Student: How does a binder grip a patch of small side chains and exposed backbone, bordered by basic residues? That is the problem posed by this site on the chaperone protein YajL from Lentisphaerota.

The target sequence is: MKIAVFLAPGFEDIEAVTPVDVLRRAGFTVVTAAVGANGRQVTSAHDLTIVADALAEDLKPADFVMSIFPGGLPGSTNLAASKTVTSFAAAVHVKGGWAAAICAAPIALKAAGILAGHAYTCYPSMEKEIGGNYTGRRVERDRRVITACGPGASLEFALELVRALGKPEVAEQLAKGMLKA

The starting minibinder, 92 residues long, is: SNNMTKDELLDKIAALQQLAKNNEPNADTEELLDILAELQARAEAAKTDSIDGLFTPRDERRSRKLIADMRKDGDDEYLIDALESLVDRLAQ

Structure prediction before any mutation:
Amino acid sequence: MKIAVFLAPGFEDIEAVTPVDVLRRAGFTVVTAAVGANGRQVTSAHDLTIVADALAEDLKPADFVMSIFPGGLPGSTNLAASKTVTSFAAAVHVKGGWAAAICAAPIALKAAGILAGHAYTCYPSMEKEIGGNYTGRRVERDRRVITACGPGASLEFALELVRALGKPEVAEQLAKGMLKA
Amino acid sequence: SNNMTKDELLDKIAALQQLAKNNEPNADTEELLDILAELQARAEAAKTDSIDGLFTPRDERRSRKLIADMRKDGDDEYLIDALESLVDRLAQ
């Protein structure tokens, strides 16, 4: 089963690359998927261009156990506005899969109908627009929804994804091996 | 018995409602939203975390007829598969 990381124009570099790196170290199959870009090439909020593994519209929810939404602006708003990715995440979530978002990207979980009724965190002050049960933690996990506050929490966020996917010992080993403080 | 909690059911209903809204309105999506609203109301009114009895054999027949109609009508595959997954869980 696969993990999707969605990349829209203006994605936050640290928040996108860190989960990809950590989850692949843990032995998971991670697919980066371009959203609303020129083919598979997606330019970050800081002018790095990544060639995604696939187009988001080509992914089949049945093959996936987790949808990951990196933050960034306009990255987060581009994800929230995409019916392709919000429908994908909703379909995966209804089937019992995980939904994860960091920084401003919880607005995409809201747009997917996933966020309501969950404790969550986000980039500080975004909760005023999002509403709901904002906790302000660095990483928040409520059932099958995982959120984190921003780029400085990216490694913590990614390690929580590894734990959630059933590899808590691997997450501990990775934290040590990657010299997490 | 079904191991889904009331909160889990409400979460899946909310996500499925949004998935239906992402599609062009038609008779199938309107029937789906009616089914989901009825189930949501029962779950919200339930006094325990148990969802036993909230999804009756009549609800299952209605929902599976809708799934068949959606397939015949060419509705979105994501929506059909998500609905079927929920119905399969509820019918256990």
């Amino acid at each position: 089963m696969k993990i999707a990381v969605f990349l829209a124009p203006g994605f936050e570099d640290i928040e996108a690359v860190t989960p990809v790196d950590v989850l692949r170290r843990a032995g998971f199959t991670v697919v980066t998927a371009a959203v609303g870009a020129n083919g598979r090439q997606v330019t970050s909020a800081h002018d790095l261009t990544i060639v995604a593994d696939a187009l988001a519209e080509d992914l089949k929810p049945a093959d996936f156990v987790m949808s990951i939404f990196p933050g960034g602006l306009p990255g987060s708003t581009n994800l929230a506005a995409s019916k392709t990715v919000t429908s994908f995440a909703a379909a995966v979530h209804v089937k019992g899969g995980w939904a994860a978002a960091i920084c401003a990207a919880p607005i995409a979980l809201k747009a997917a109908g996933i966020l309501a009724g969950h404790a969550y965190t986000c980039y500080p002050s975004m909760e005023k627009e999002i509403g709901g049960n904002y906790t302000g933690r660095r990483v928040e996990r409520d059932r099958r929804v995982i959120t984190a506050c921003g780029p400085g929490a990216s490694l913590e966020f990614a390690l929580e994804l590894v734990r959630a996917l059933g590899k808590p010992e691997v997450a501990e080993q990775l934290a040590k091996g990657m010299l997490k403080a | 018995s079904n191991n889904m909690t009331k909160d889990e059911l409400l979460d899946k209903i909310a996500a499925l409602q949004q998935l239906a809204k992402n599609n062009e309105p038609n008779a199938d999506t309107e029937e789906l939203l009616d089914i989901l609203a009825e189930l949501q109301a029962r779950a919200e009114a339930a006094k325990t975390d148990s969802i036993d009895g909230l999804f009756t054999p009549r609800d299952e027949r209605r929902s599976r007829k809708l799934i068949a109609d959606m397939r015949k009508d060419g509705d979105d595959e994501y929506l059909i598969d998500a609905l079927e997954s929920l119905v399969d869980r509820l019918a256990q």

Tutor: It lays helix 1 across the patch, with helix 4 alongside. Every structure and outcome here is computed, with no laboratory measurement behind it. Each round is compared with the incumbent, the best design so far.

Student: Round one is Y78→F + A82→P in helix 4. Y78 hydrogen-bonds to the target's L59 backbone and rests against its P61, S87, F88 and A91, while A82 touches its V94. Does the pair favour binding or disfavour it?

Tutor: It strongly disfavours predicted binding, and no reliable placement emerges. Phenylalanine lacks the hydrogen-bonding hydroxyl and proline may distort the helix, but this round cannot separate the two.

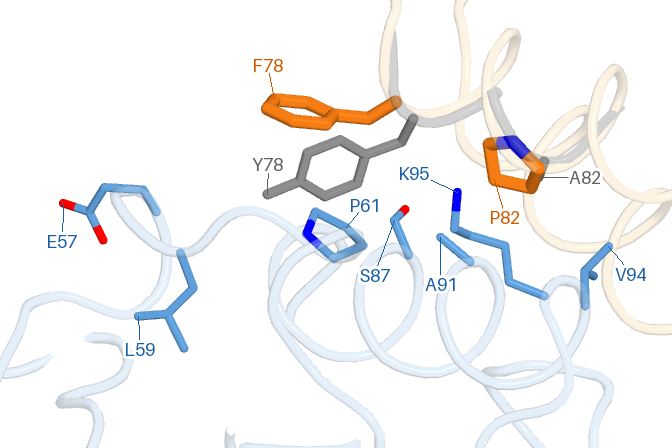
Y78→F + A82→P is overlaid on the earlier pose near target L59, P61 and V94, with old side chains gray, new ones orange and target residues blue. Only one of the repeated predictions is pictured each time, with dashes for its possible hydrogen bonds; some don't hold up in repeat predictions, and the text doesn't count them.

Student: A14, in helix 1, only grazes target G113. Any binding benefit from A14→R?

Tutor: Yes, a large predicted benefit, and this becomes the incumbent. Arginine reaches target A116, so its length probably extends the interface. Binder D7 also meets target R143, and binder K12 settles against target V94 while losing its hydrogen bond to the target's H93 backbone.

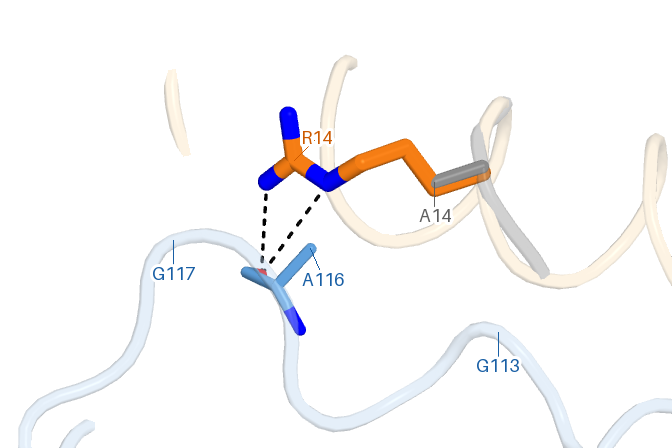
A14→R is shown beside target G113, A116 and G117.

Student: L19, in helix 1, lies against target S87 and A91. Does L19→H hurt or help?

Tutor: It hurts predicted binding badly, leaving the binder's position uncertain. A rigid, polar ring may fit these small residues less well than leucine does.

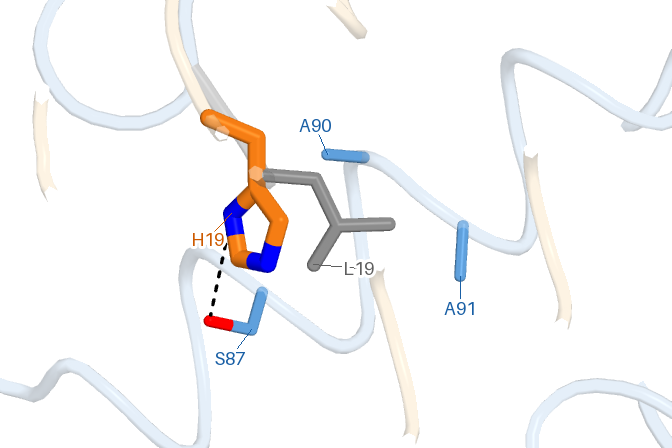
L19→H is shown with target S87, A90 and A91.

Student: K12, in helix 1, touches target V94 and hydrogen-bonds to its backbone. What happens to binding with K12→R?

Tutor: It likely goes up, and R12 is carried forward. Both contacts persist, and binder A15 now touches target H93. The broader arginine tip may seat the helix better, despite lying near the positive charge of target R144.

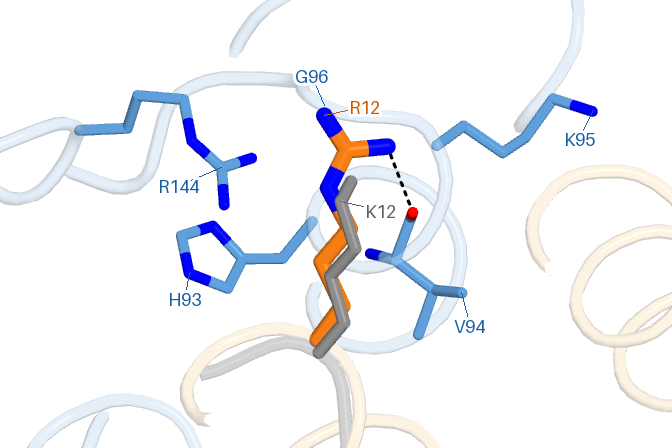
K12→R is shown with target H93, V94 and R144.

Student: D11, in helix 1, touches and hydrogen-bonds to target H118 and forms a salt bridge with target R143. Does D11→T disrupt association?

Tutor: Yes, severely, in the prediction. Threonine still touches H118, but the hydrogen bond and salt bridge vanish, as does binder D7's contact with R143. This basic edge seems to need the carboxylate.

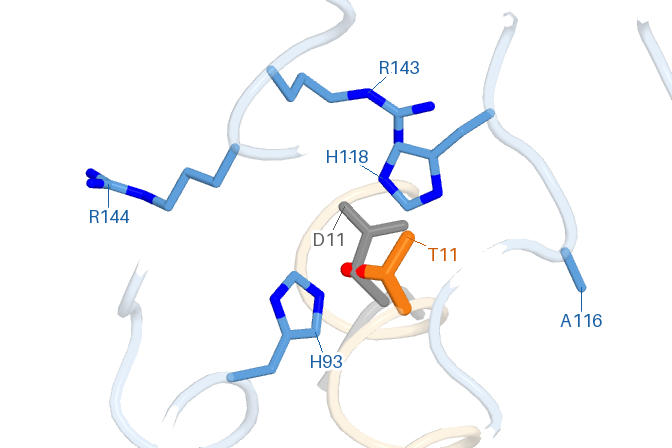
D11→T is shown with target H118 and R143.

Student: True or false: R12→Q, replacing the arginine that holds target V94 and its backbone, would cost some binding.

Tutor: True, much of the predicted binding is lost, and no dependable complex forms. Glutamine can donate hydrogen bonds, but may lack the reach or charge that lysine and arginine share.

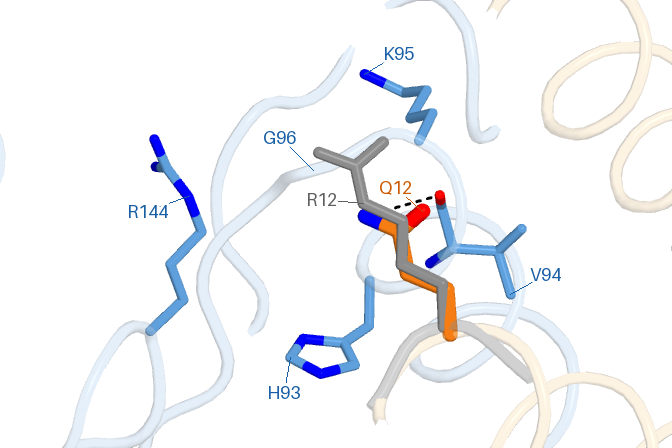
R12→Q is shown with target H93, V94 and K95.

Student: In the incumbent, R14 only brushes target G113, A116 and G117. Does R14→W favour binding or disfavour it?

Tutor: It sharply disfavours modelled binding, with no convincing placement. A bulky indole may not fit beside this loop, where alanine is small enough and arginine can bend.

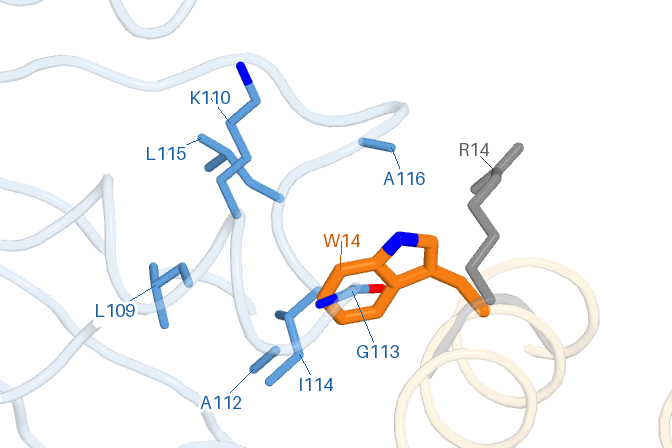
R14→W is overlaid on the earlier pose near target G113, I114 and A116.

Student: In helix 1, L16 touches target V94, and L19 still meets target S87 and A91. Any benefit from L16→M + L19→K?

Tutor: None. The pair is a major predicted liability, and the docking becomes uncertain. Burying lysine's charge is a plausible cause, though methionine could contribute.

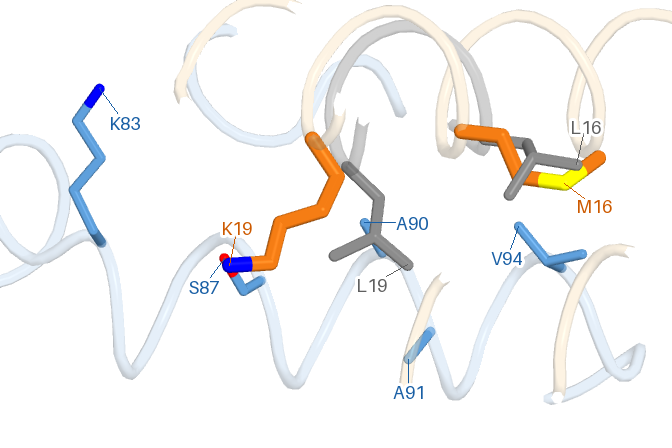
L16→M + L19→K is overlaid on the earlier pose near target S87, A91 and V94.

Student: R12 holds target V94, while Y78 spans target L59, P61, S87, F88 and A91. Say whether R12→K + Y78→F hurts or helps.

Tutor: It hurts predicted binding greatly. Lysine keeps the V94 contacts, but phenylalanine retains only P61. Binder A15 and L16 also lose target H93 and V94, respectively. Lysine already ranks below arginine, so it probably explains some of the drop; phenylalanine's share is not isolated.

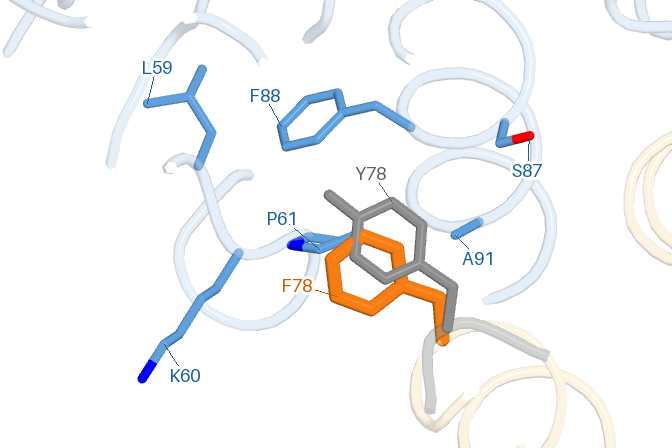
Y78→F is shown with target L59, P61, S87, F88 and A91.

Student: What happens to binding with L19→N, which replaces the leucine against target S87 and A91?

Tutor: It likely goes far down, with no trustworthy pose. Like the histidine result, this suggests that the spot prefers an aliphatic side chain to a polar one.

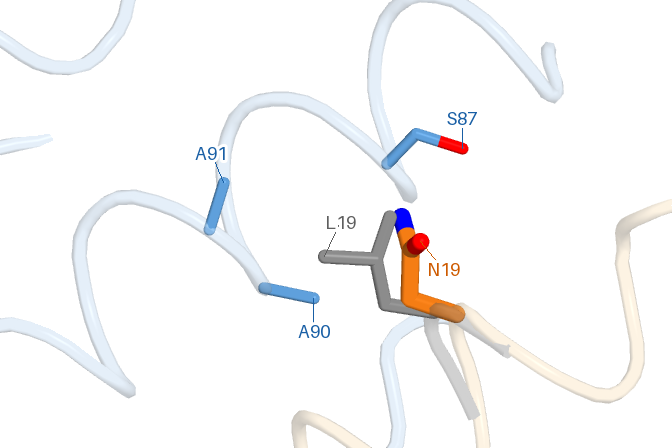
L19→N is overlaid on the earlier pose near target S87, A90 and A91.

Student: N22, in helix 1, touches target K83 and hydrogen-bonds to target T86 and S87. A68, in helix 3, makes no lasting contact. Does N22→D + A68→E disrupt association?

Tutor: Yes, predicted association is badly disrupted. D22 makes only a backbone hydrogen bond to K83, and binder Y78 loses target A91. Aspartate lacks asparagine's side-chain donor, which may matter, but this round alone cannot assign blame.

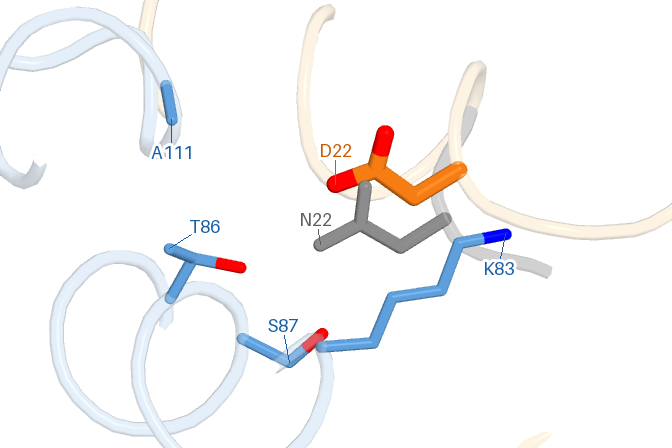
N22→D is shown with target K83, T86 and S87.

Student: A15, in helix 1, nestles against target A90 and H93 and shares a backbone-to-backbone hydrogen bond with target G113. R12 holds target V94. True or false: R12→L + A15→Y would cost binding.

Tutor: True, the predicted loss is large, and the binder finds no clear seat. Leucine cannot make arginine's side-chain hydrogen bond, and tyrosine may wedge the backbones apart. Either could be responsible.

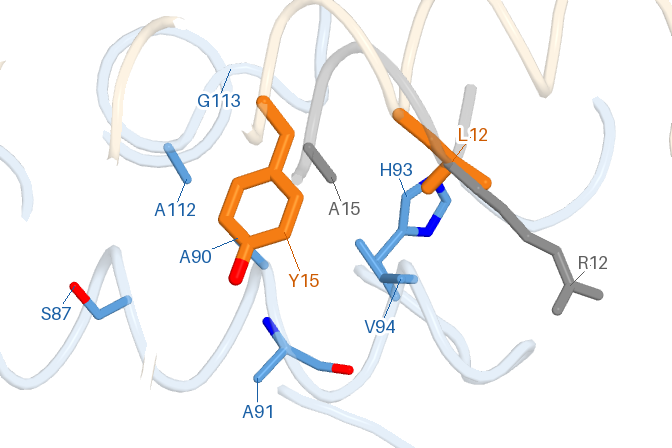
R12→L + A15→Y is shown with target A90, H93, V94 and G113.

Student: Does A68→E alone, at that helix 3 position without a stable target partner, favour binding or disfavour it?

Tutor: Neither, it seems: predicted binding is about the same, and the incumbent stays. Glutamate finds no stable partner either. That points to N22→D as the damaging half of the earlier pair.

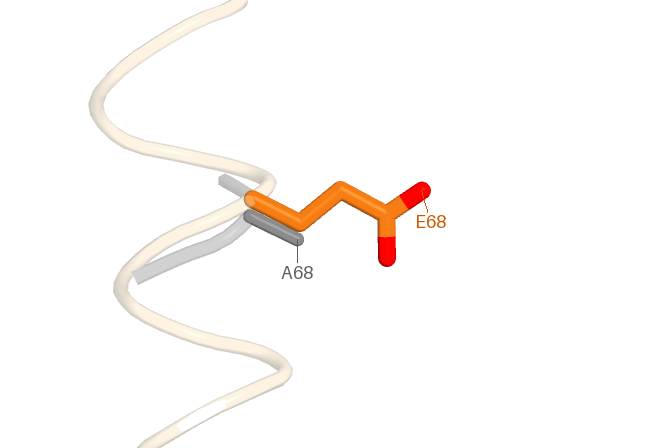
A68→E is shown with no target residue close enough to draw.

Student: Any benefit from N22→Q, lengthening the amide that meets target K83, T86 and S87?

Tutor: None; it is a serious predicted liability. Yet glutamine keeps the T86 and S87 hydrogen bonds and makes a backbone one to K83. Binder Q18 also bonds to the target's A111 backbone, and binder S85 touches target K95. The contacts do not explain this loss.

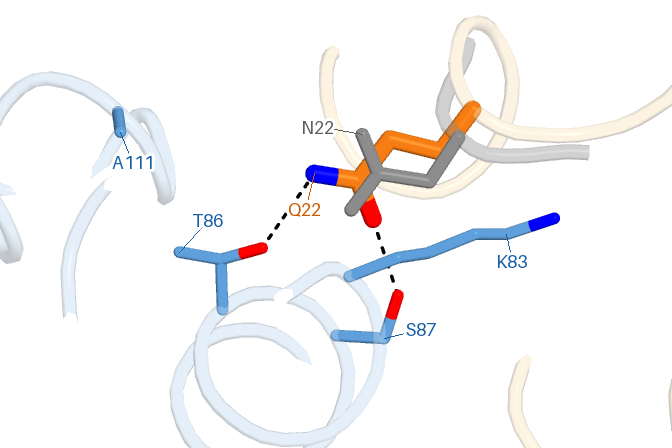
N22→Q is shown with target K83, T86, S87 and A111.

Student: A20, in helix 1, has no persistent target contact, whereas Y78 bonds to the target's L59 backbone and covers its P61, S87, F88 and A91. Does A20→T + Y78→D hurt or help?

Tutor: It helps predicted binding, and both replacements enter the incumbent. T20 makes no persistent contact, D78 touches only P61, and binder R12 no longer sits close to target R144. Reduced repulsion, or added negative charge near a basic surface, might contribute. The contacts offer no clear explanation, though, and neither replacement can take sole credit.

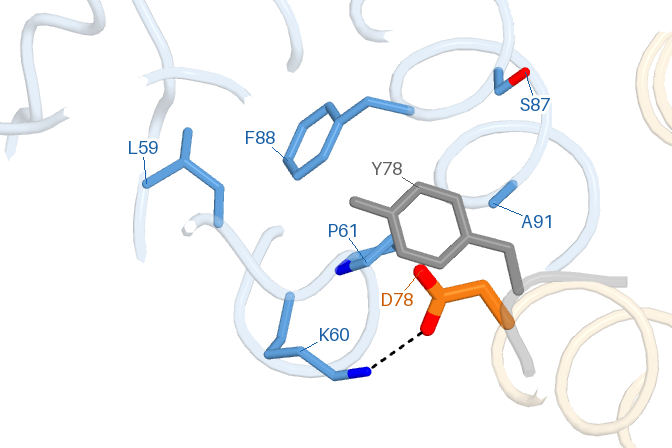
Y78→D is shown with target L59, K60 and P61.

Student: Which design comes out best overall?

Tutor: The one carrying K12→R + A14→R + A20→T + Y78→D. Its interface is confidently modelled, and its predicted binding is far better than the start's.

Its sequence is: SNNMTKDELLDRIRALQQLTKNNEPNADTEELLDILAELQARAEAAKTDSIDGLFTPRDERRSRKLIADMRKDGDDEDLIDALESLVDRLAQ

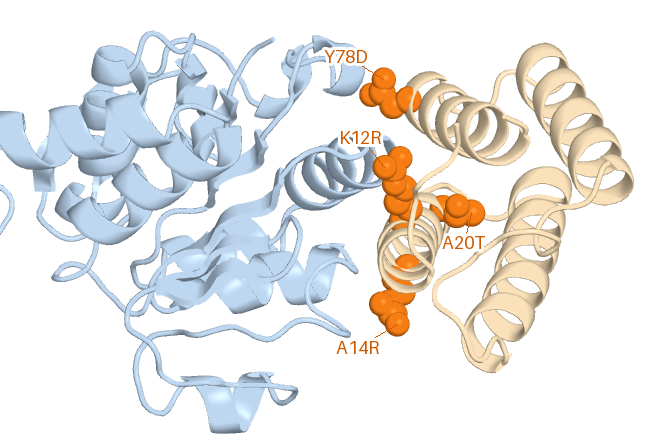
The whole final complex is shown with the target pale blue, the binder pale orange and side chains that differ from the start as orange spheres.

Student: So what does this target want from a binder?

Tutor: The predictions favour an interface carried by helix 1. At one end, binder D11 pairs with target H118 and R143, and D7 adds a salt bridge to R143. Arginines at binder positions 12 and 14 reach the target's backbone at V94 and A116. In the middle, the binder's small A15 and aliphatic L16 and L19 cover the target helix from S87 to V94, although A15 and L16 are varied only alongside other replacements. Binder Q18 rests against target A111 to G113, and position 22 prefers asparagine for bonding to target T86 and S87.

Helix 4 supports this, with D78 on target P61, A82 on target V94 and D81 in a salt bridge with target K95. An aromatic ring at 78 is dispensable, at least in the design with D78 and T20.

The predictions disfavour threonine at binder position 11, glutamine at 12, tryptophan at 14, polar side chains at 19, and glutamine or probably aspartate at 22. Bulk at 15 and proline in helix 4 also look risky, though that evidence comes only from paired replacements.